# Side-chain preferences at the interface of a minibinder and a carrier domain

The target is a carrier domain-containing protein from Alteromonadaceae, and the sequence shown may represent only one of its domains.

Target sequence: MSMRETLLSIIEQSFEELNDTREPGNLLSFHPEVALYGANSSLDSVDLVNLLLAIEERIEDELDISFTIANEKALSQKNSPFKTVKSLCDYLQIELAK

The site includes a helical stretch of the target running from S45 to D61, hydrophobic at one end and acidic at the other. Beside it lie a short helix bearing E72, L75 and S76, and loops carrying Y37, T68, K78 and F82. The binder is an 83-residue helical miniprotein.

Starting binder: DAEMEAQPALFTGEEVAERVELWQAVIALRRRRSEWLRRTDPGRWERFHARLISLEAQARRFFRRLRRVGRLGDAEAEALIAE

Predicted starting complex, target first:
Amino acid sequence: MSMRETLLSIIEQSFEELNDTREPGNLLSFHPEVALYGANSSLDSVDLVNLLLAIEERIEDELDISFTIANEKALSQKNSPFKTVKSLCDYLQIELAK
Amino acid sequence: DAEMEAQPALFTGEEVAERVELWQAVIALRRRRSEWLRRTDPGRWERFHARLISLEAQARRFFRRLRRVGRLGDAEAEALIAE
Repeated sequence: MSMRETLLSIIEQSFEELNDTREPGNLLSFHPEVALYGANSSLDSVDLVNLLLAIEERIEDELDISFTIANEKALSQKNSPFKTVKSLCDYLQIELAK
Repeated sequence: DAEMEAQPALFTGEEVAERVELWQAVIALRRRRSEWLRRTDPGRWERFHARLISLEAQARRFFRRLRRVGRLGDAEAEALIAE
């Protein structure tokens, strides 16, 4: 299984975890174009941070990598990695390959 | 580094507010998580807390950069850095 496939699975499972706390009419759909944070997203900053924490824990548990996603590099980019599922996955793939 | 400084100089006022709010959420929630882990899983807490300390320094550096590039006022930046 490729790293990208693994990261998408981790993100999807983290979405499911977040959905356990949401109303049935307000569940998040998982696909690459889903808006994560910003004007067209249903996630506020707390929701995003909780999602990122869940992803980090799964990365640590499954890949044995300790990595903080929301760091200065991520937050300094004009084109935010938190715009969509795709941008987050692209960012993680690059950062974890180092 | 120059790439990081140049990109925040391009932020709109809305983008600045977004990043400030996000940084505040990141630090607040991680502080609460760290306190909980200290009680429930001290071994895991040590690595998490060390990363939190580093992240707080990163947040302060980010706010100083926004001030330096003119996207955050001096008083506002000092208040955020003091947190």

All structures and effects on binding described here come from prediction rather than measurement. Each mutant is built on, and compared with, the current lead, the best design up to that point. Changes are always made in the binder.

## Contacts around the target's L75

The first mutant combines Q7L in helix 1 with R19L in helix 2. Both original residues hydrogen-bond to the target's backbone, Q7 at K78 and R19 at L75 and Q77, and they also rest against its Q77 and L75, respectively. Computed binding goes down. L7 makes no lasting contact, and L19 only grazes the target's L75. Leucine side chains cannot form hydrogen bonds, which probably explains the loss, although the two changes cannot be separated.

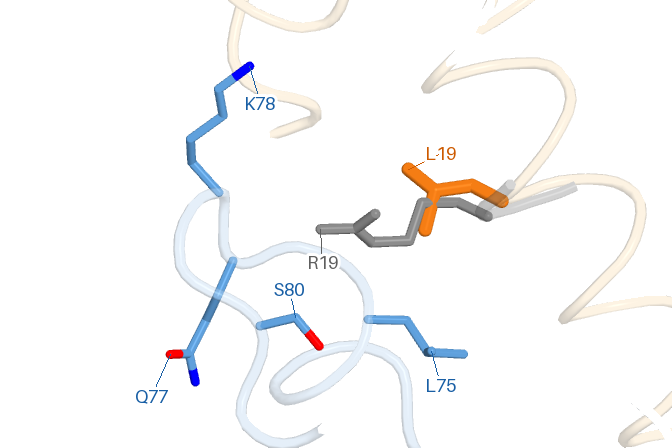
R19L near target L75, Q77 and K78, with the old side chain gray, the new one orange and target residues blue. These views use one predicted model apiece and draw its polar contacts as dashes; the text follows the consensus of the predictions, so the two can differ.

L22K alters a helix 2 leucine that nestles among the target's Y37, L48, L75 and F82. This mutant is a far poorer predicted binder, and no reliable bound arrangement emerges. The likely cause is the cost of burying a charge in a hydrophobic pocket.

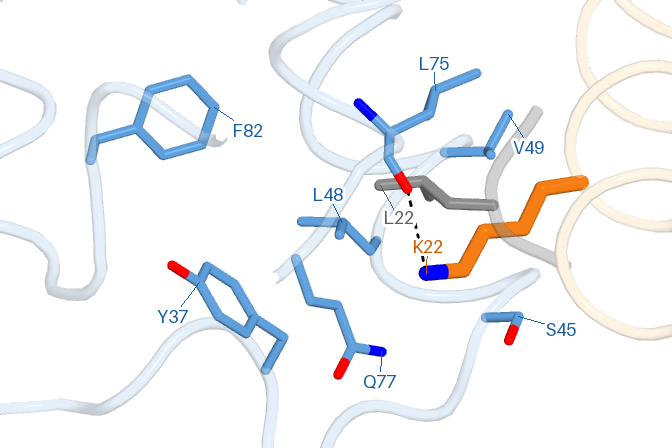
L22K with target Y37, L48, L75 and F82.

Q58H in helix 3 is paired with A79E in helix 4. Q58 lies against the target's E72 and hydrogen-bonds to its backbone, whereas A79 has no regular partner. The pair is predicted to destabilize the complex. H58 still touches E72 but loses the hydrogen bond, and several binder contacts with the target's S76 disappear. Since E79 remains off the interface, the missing bond is the more plausible cause.

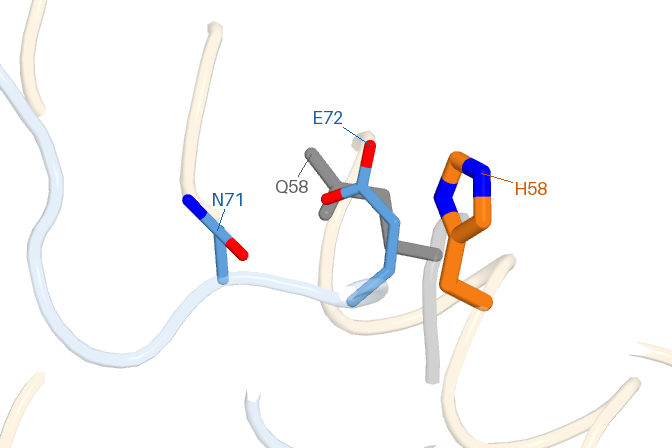
Q58H beside target N71 and E72.

E18W puts a large aromatic ring on helix 2, where glutamate leans on the target's Y37. Computed binding is essentially unchanged. W18 reaches the target's Y37, L75, S80 and F82, but other contacts lapse, including that between binder L22 and Y37. Gains and losses may simply cancel.

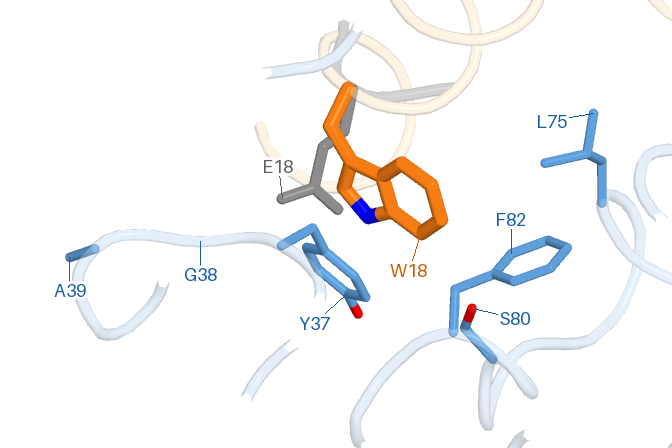
E18W with target Y37, L75, S80 and F82.

## Helix 2 near the target's S45

The next mutant carries A25T and I53V. A25, in helix 2, touches only the target's S45, and I53, in helix 3, has no consistent target contact. Computed binding goes up, and this mutant becomes the current lead, carrying both changes forward. T25 hydrogen-bonds to S45 and extends the packing to the target's V46 and V49, while V53 stays out of contact. A closer fit at position 25 is the likely explanation, though neither change is tested alone.

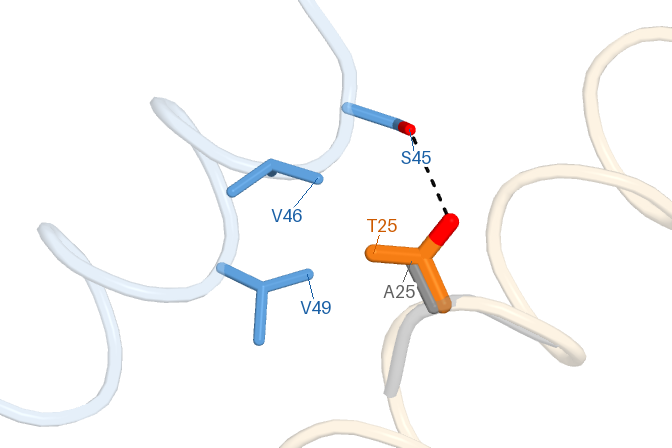
A25T facing target S45, V46 and V49.

E21Q removes the charge from a helix 2 residue that, in the current lead, hydrogen-bonds to the target's Y37 and S45. The predicted complex is about as stable as before, so the change is not kept. Q21 loses both bonds and merely brushes S45, which suggests that they contribute little overall.

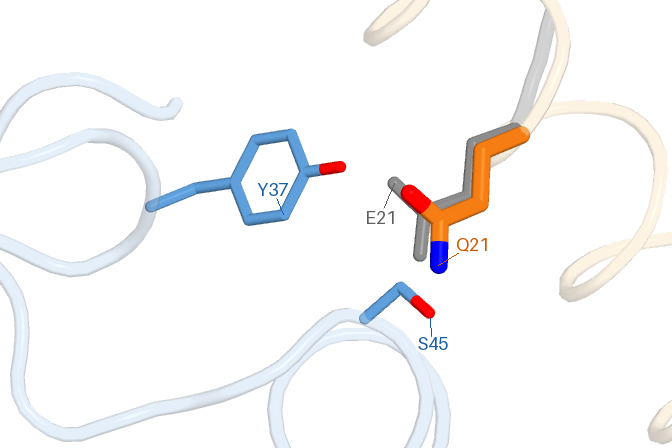
E21Q near target Y37 and S45.

L22F offers a bulkier hydrophobic group to the target pocket formed by Y37, L48, L75 and F82. The result is a poorer predicted binder. F22 trades the target's Y37 for S45 and V49, and binder T25 loses its hydrogen bond to S45. The rigid ring appears to fit less well than leucine and to disturb its neighbor.

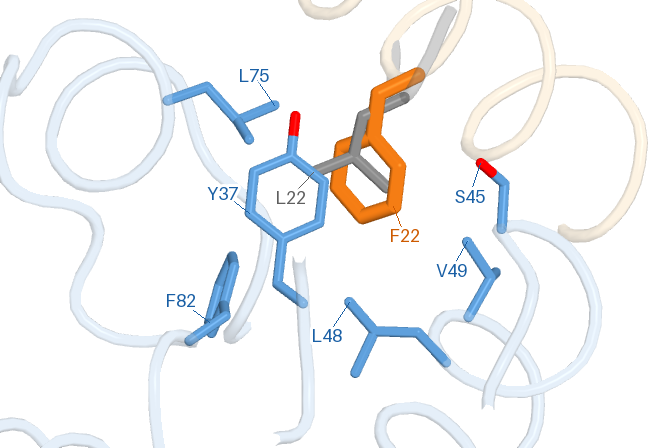
L22F among target Y37, S45, L48, V49, L75 and F82.

## Helices 2 and 3 across the site

E15W and L55M are introduced together. E15, in helix 2, forms a salt bridge with the target's K78, and L55, in helix 3, sits against its T68 and N71. Computed binding goes down. W15 contacts the target's S76 and K78 and bonds to the K78 backbone, while M55 adds the target's A70 to its partners. These additions may fail to repay the lost salt bridge, although either change could be responsible.

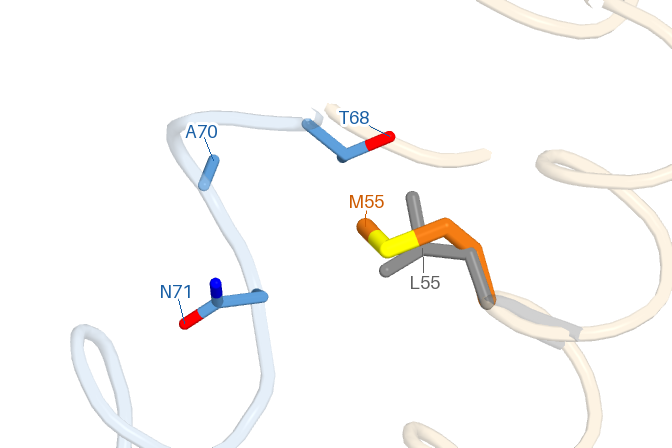
L55M with target T68, A70 and N71.

L22V and L29A shorten two leucines of helix 2, the first in the target's pocket and the second lying over its V46 and V49. Together they are predicted to destabilize the complex severely. V22 keeps the target's Y37 and L75 but no longer reaches L48 or F82, and A29 scarcely meets V49. Both side chains probably leave hydrophobic surface uncovered, in unknown shares.

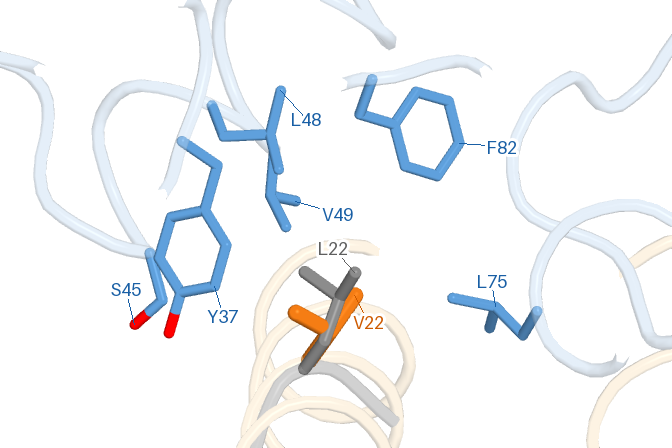
L22V with target Y37, L48, L75 and F82.

In helix 3, R44M replaces an arginine paired with the target's D61, and L55S replaces the leucine on its T68 and N71. This mutant is a poorer predicted binder. M44 finds no lasting partner, S55 makes only marginal contact with T68, and binder L22, L29 and F48 each lose some packing. The lost charge pair, the smaller side chain or both could account for the decline.

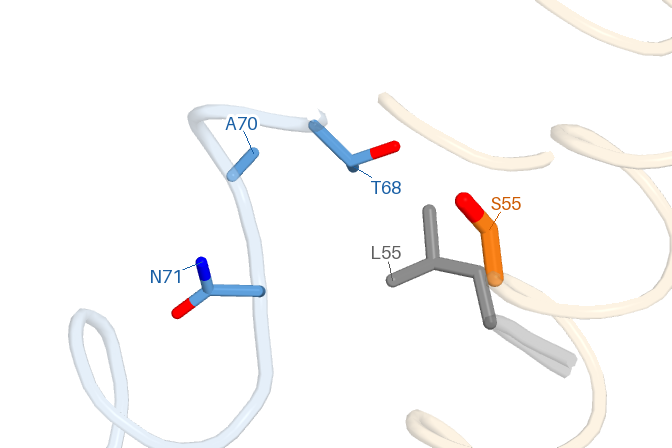
L55S near target T68, A70 and N71.

R19L is next combined with T25L. In the current lead, R19 hydrogen-bonds to the target's backbone at L75, Q77 and K78, while T25 bonds to its S45 and touches V46 and V49. Computed binding goes down sharply. Neither leucine retains the hydrogen bonds, although L25 keeps the same packing partners, and binder L22 loses the target's L48 and F82. The larger residue at 25 may push helix 2 away from the pocket, compounding the loss of R19.

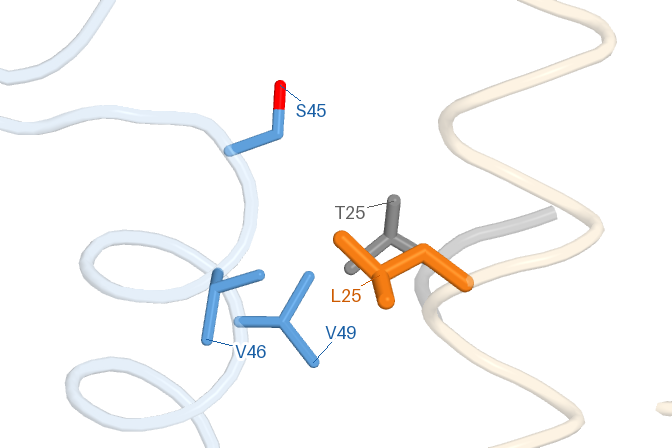
T25L facing target S45, V46 and V49.

R51S truncates a helix 3 arginine that forms a salt bridge with the target's E56, touches its S66 and hydrogen-bonds to its T68. Computed binding holds roughly level, and R51 is retained. S51 keeps only a faint contact with T68. The arginine's polar interactions may be worth little more than the interactions with water that they replace.

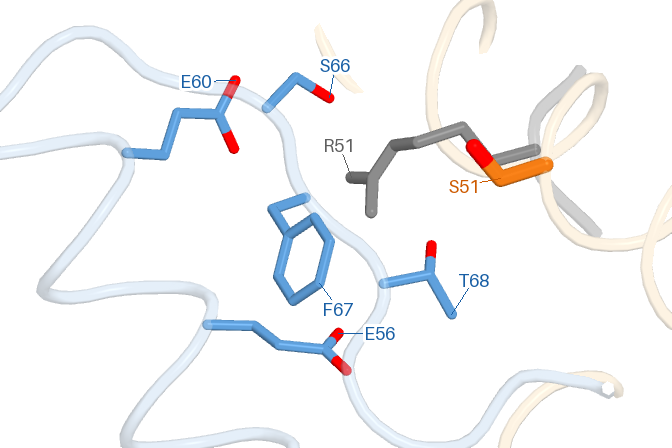
R51S with target E56, S66 and T68.

## The target's K78 loop

E15S removes the binder glutamate that lies against the target's K78 and pairs with its charge. The change is predicted to destabilize the complex. S15 is out of contact, and binder L10 and F11 also lose their hold on K78. Together with the E15W mutant, this suggests that the salt bridge helps hold this part of the binder against the loop.

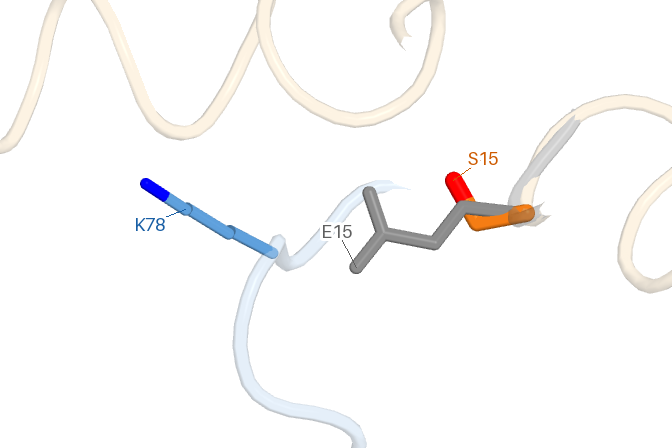
E15S beside target K78.

F11Y adds a hydroxyl to a binder loop residue that spans the target's S76, Q77 and K78. Computed binding goes down. Y11 gains a hydrogen bond to the K78 backbone but gives up S76 and Q77. Satisfying the hydroxyl may draw the ring out of a better packing position.

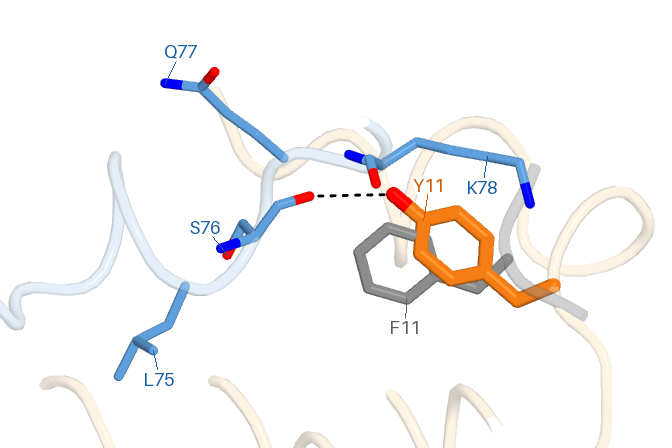
F11Y with target S76, Q77 and K78.

## The central face and its surroundings

L22H and R44M together alter the leucine in the target's pocket and the arginine paired with its D61. The mutant is a much poorer predicted binder, with no dependable docked structure from which to read contacts. Because the earlier mutant containing R44M suffered less, a polar ring in the hydrophobic pocket is probably the main difficulty.

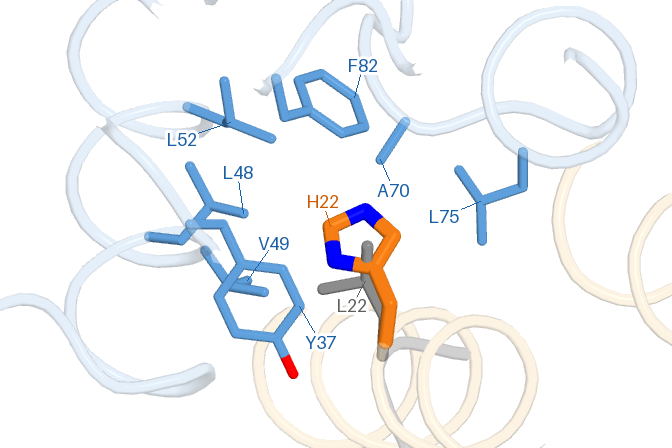
L22H, laid onto the earlier design's pose, with target Y37, L48, L75 and F82.

L10M accompanies T25V. L10, in helix 1, bonds through its backbone to the target's K78, and T25 bonds to the target's S45 while touching V46 and V49. There is no appreciable shift in computed binding, and the current lead stands. M10 preserves the backbone bond, and V25 preserves the packing without the hydrogen bond. Unless the changes offset each other, a small branched shape seems to matter more at position 25 than the hydroxyl does.

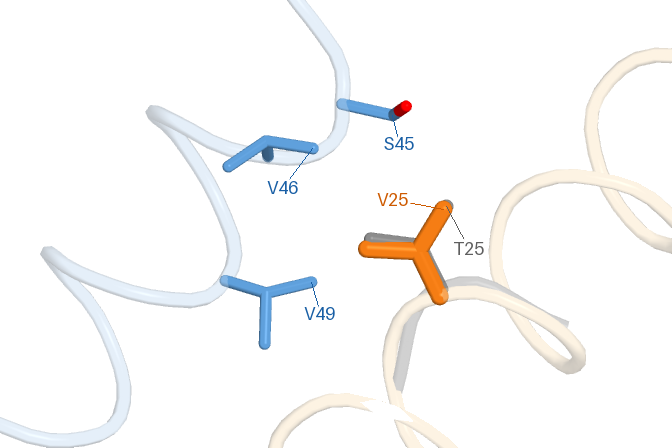
T25V facing target S45, V46 and V49.

R19Y substitutes an aromatic residue for the arginine bonded to the target's backbone at L75, Q77 and K78. It is predicted to destabilize the complex. Y19 rests on the target's L75 and Q77 but keeps only the bond to Q77. Arginine can donate hydrogen bonds to several carbonyls at once, which tyrosine, like leucine, presumably cannot match.

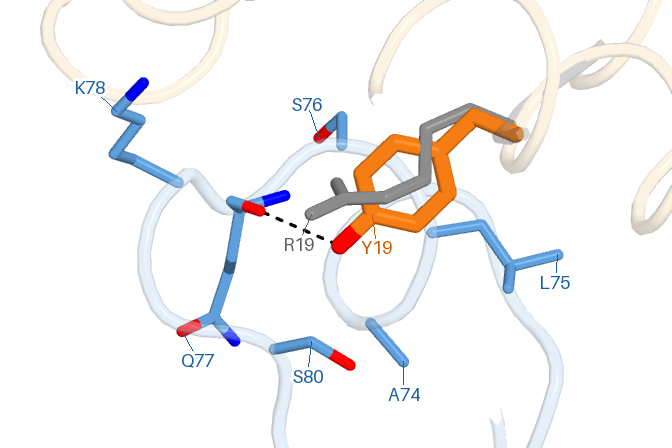
R19Y with target L75, Q77 and K78.

A59K places a long, charged side chain at a helix 3 position with no regular target contact. The mutant is a better predicted binder and becomes the current lead. K59 itself stays clear of the target, but binder F62 gains contact with the target's E72 and L75, and binder R19 regains packing against L75. The effect appears indirect, and the contacts do not establish its cause.

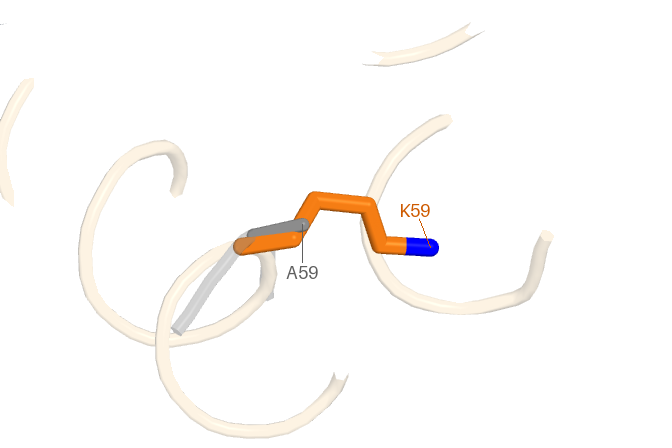
A59K, with no target residue close enough to be drawn.

## What the target asks of a binder

The best design overall carries A25T, I53V and A59K. Its modelled interface is confident, and it is a far better predicted binder than the starting design.

Final binder: DAEMEAQPALFTGEEVAERVELWQTVIALRRRRSEWLRRTDPGRWERFHARLVSLEAQKRRFFRRLRRVGRLGDAEAEALIAE

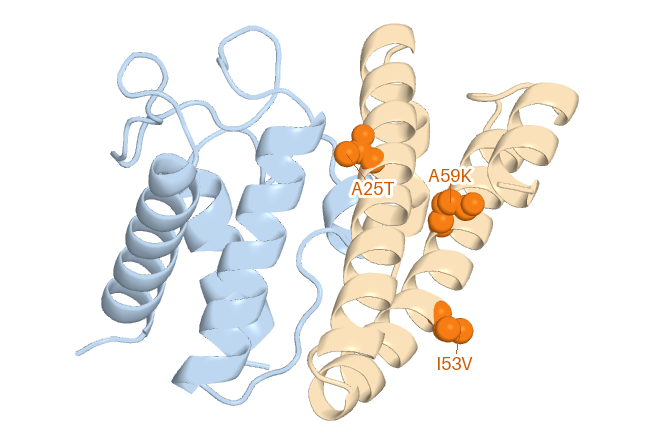
The final complex, with the target pale blue, the binder pale orange and side chains that differ from the start shown as orange spheres.

The predictions favor leucine at binder position 22, filling the pocket formed by the target's Y37, L48, L75 and F82. Beside it, they favor a small branched residue, threonine or valine, at 25 against the target's S45, V46 and V49, and probably leucine at 29. At the target's K78 loop, they favor arginine at 19 for backbone hydrogen bonds, glutamate at 15 for the salt bridge and phenylalanine at 11 for packing.

Binder Q7, R44, L55 and Q58 seem worth keeping, although the evidence comes only from paired changes. Lysine at 59 is favored without touching the target, while binder positions 18, 21 and 51 tolerate the replacements tried.

The predictions argue most strongly against charged or polar residues at binder position 22 and against shortening the leucines at 22 and 29 together. They also disfavor phenylalanine at 22 and giving up the polar interactions of E15 or R19, even for side chains that offer additional packing.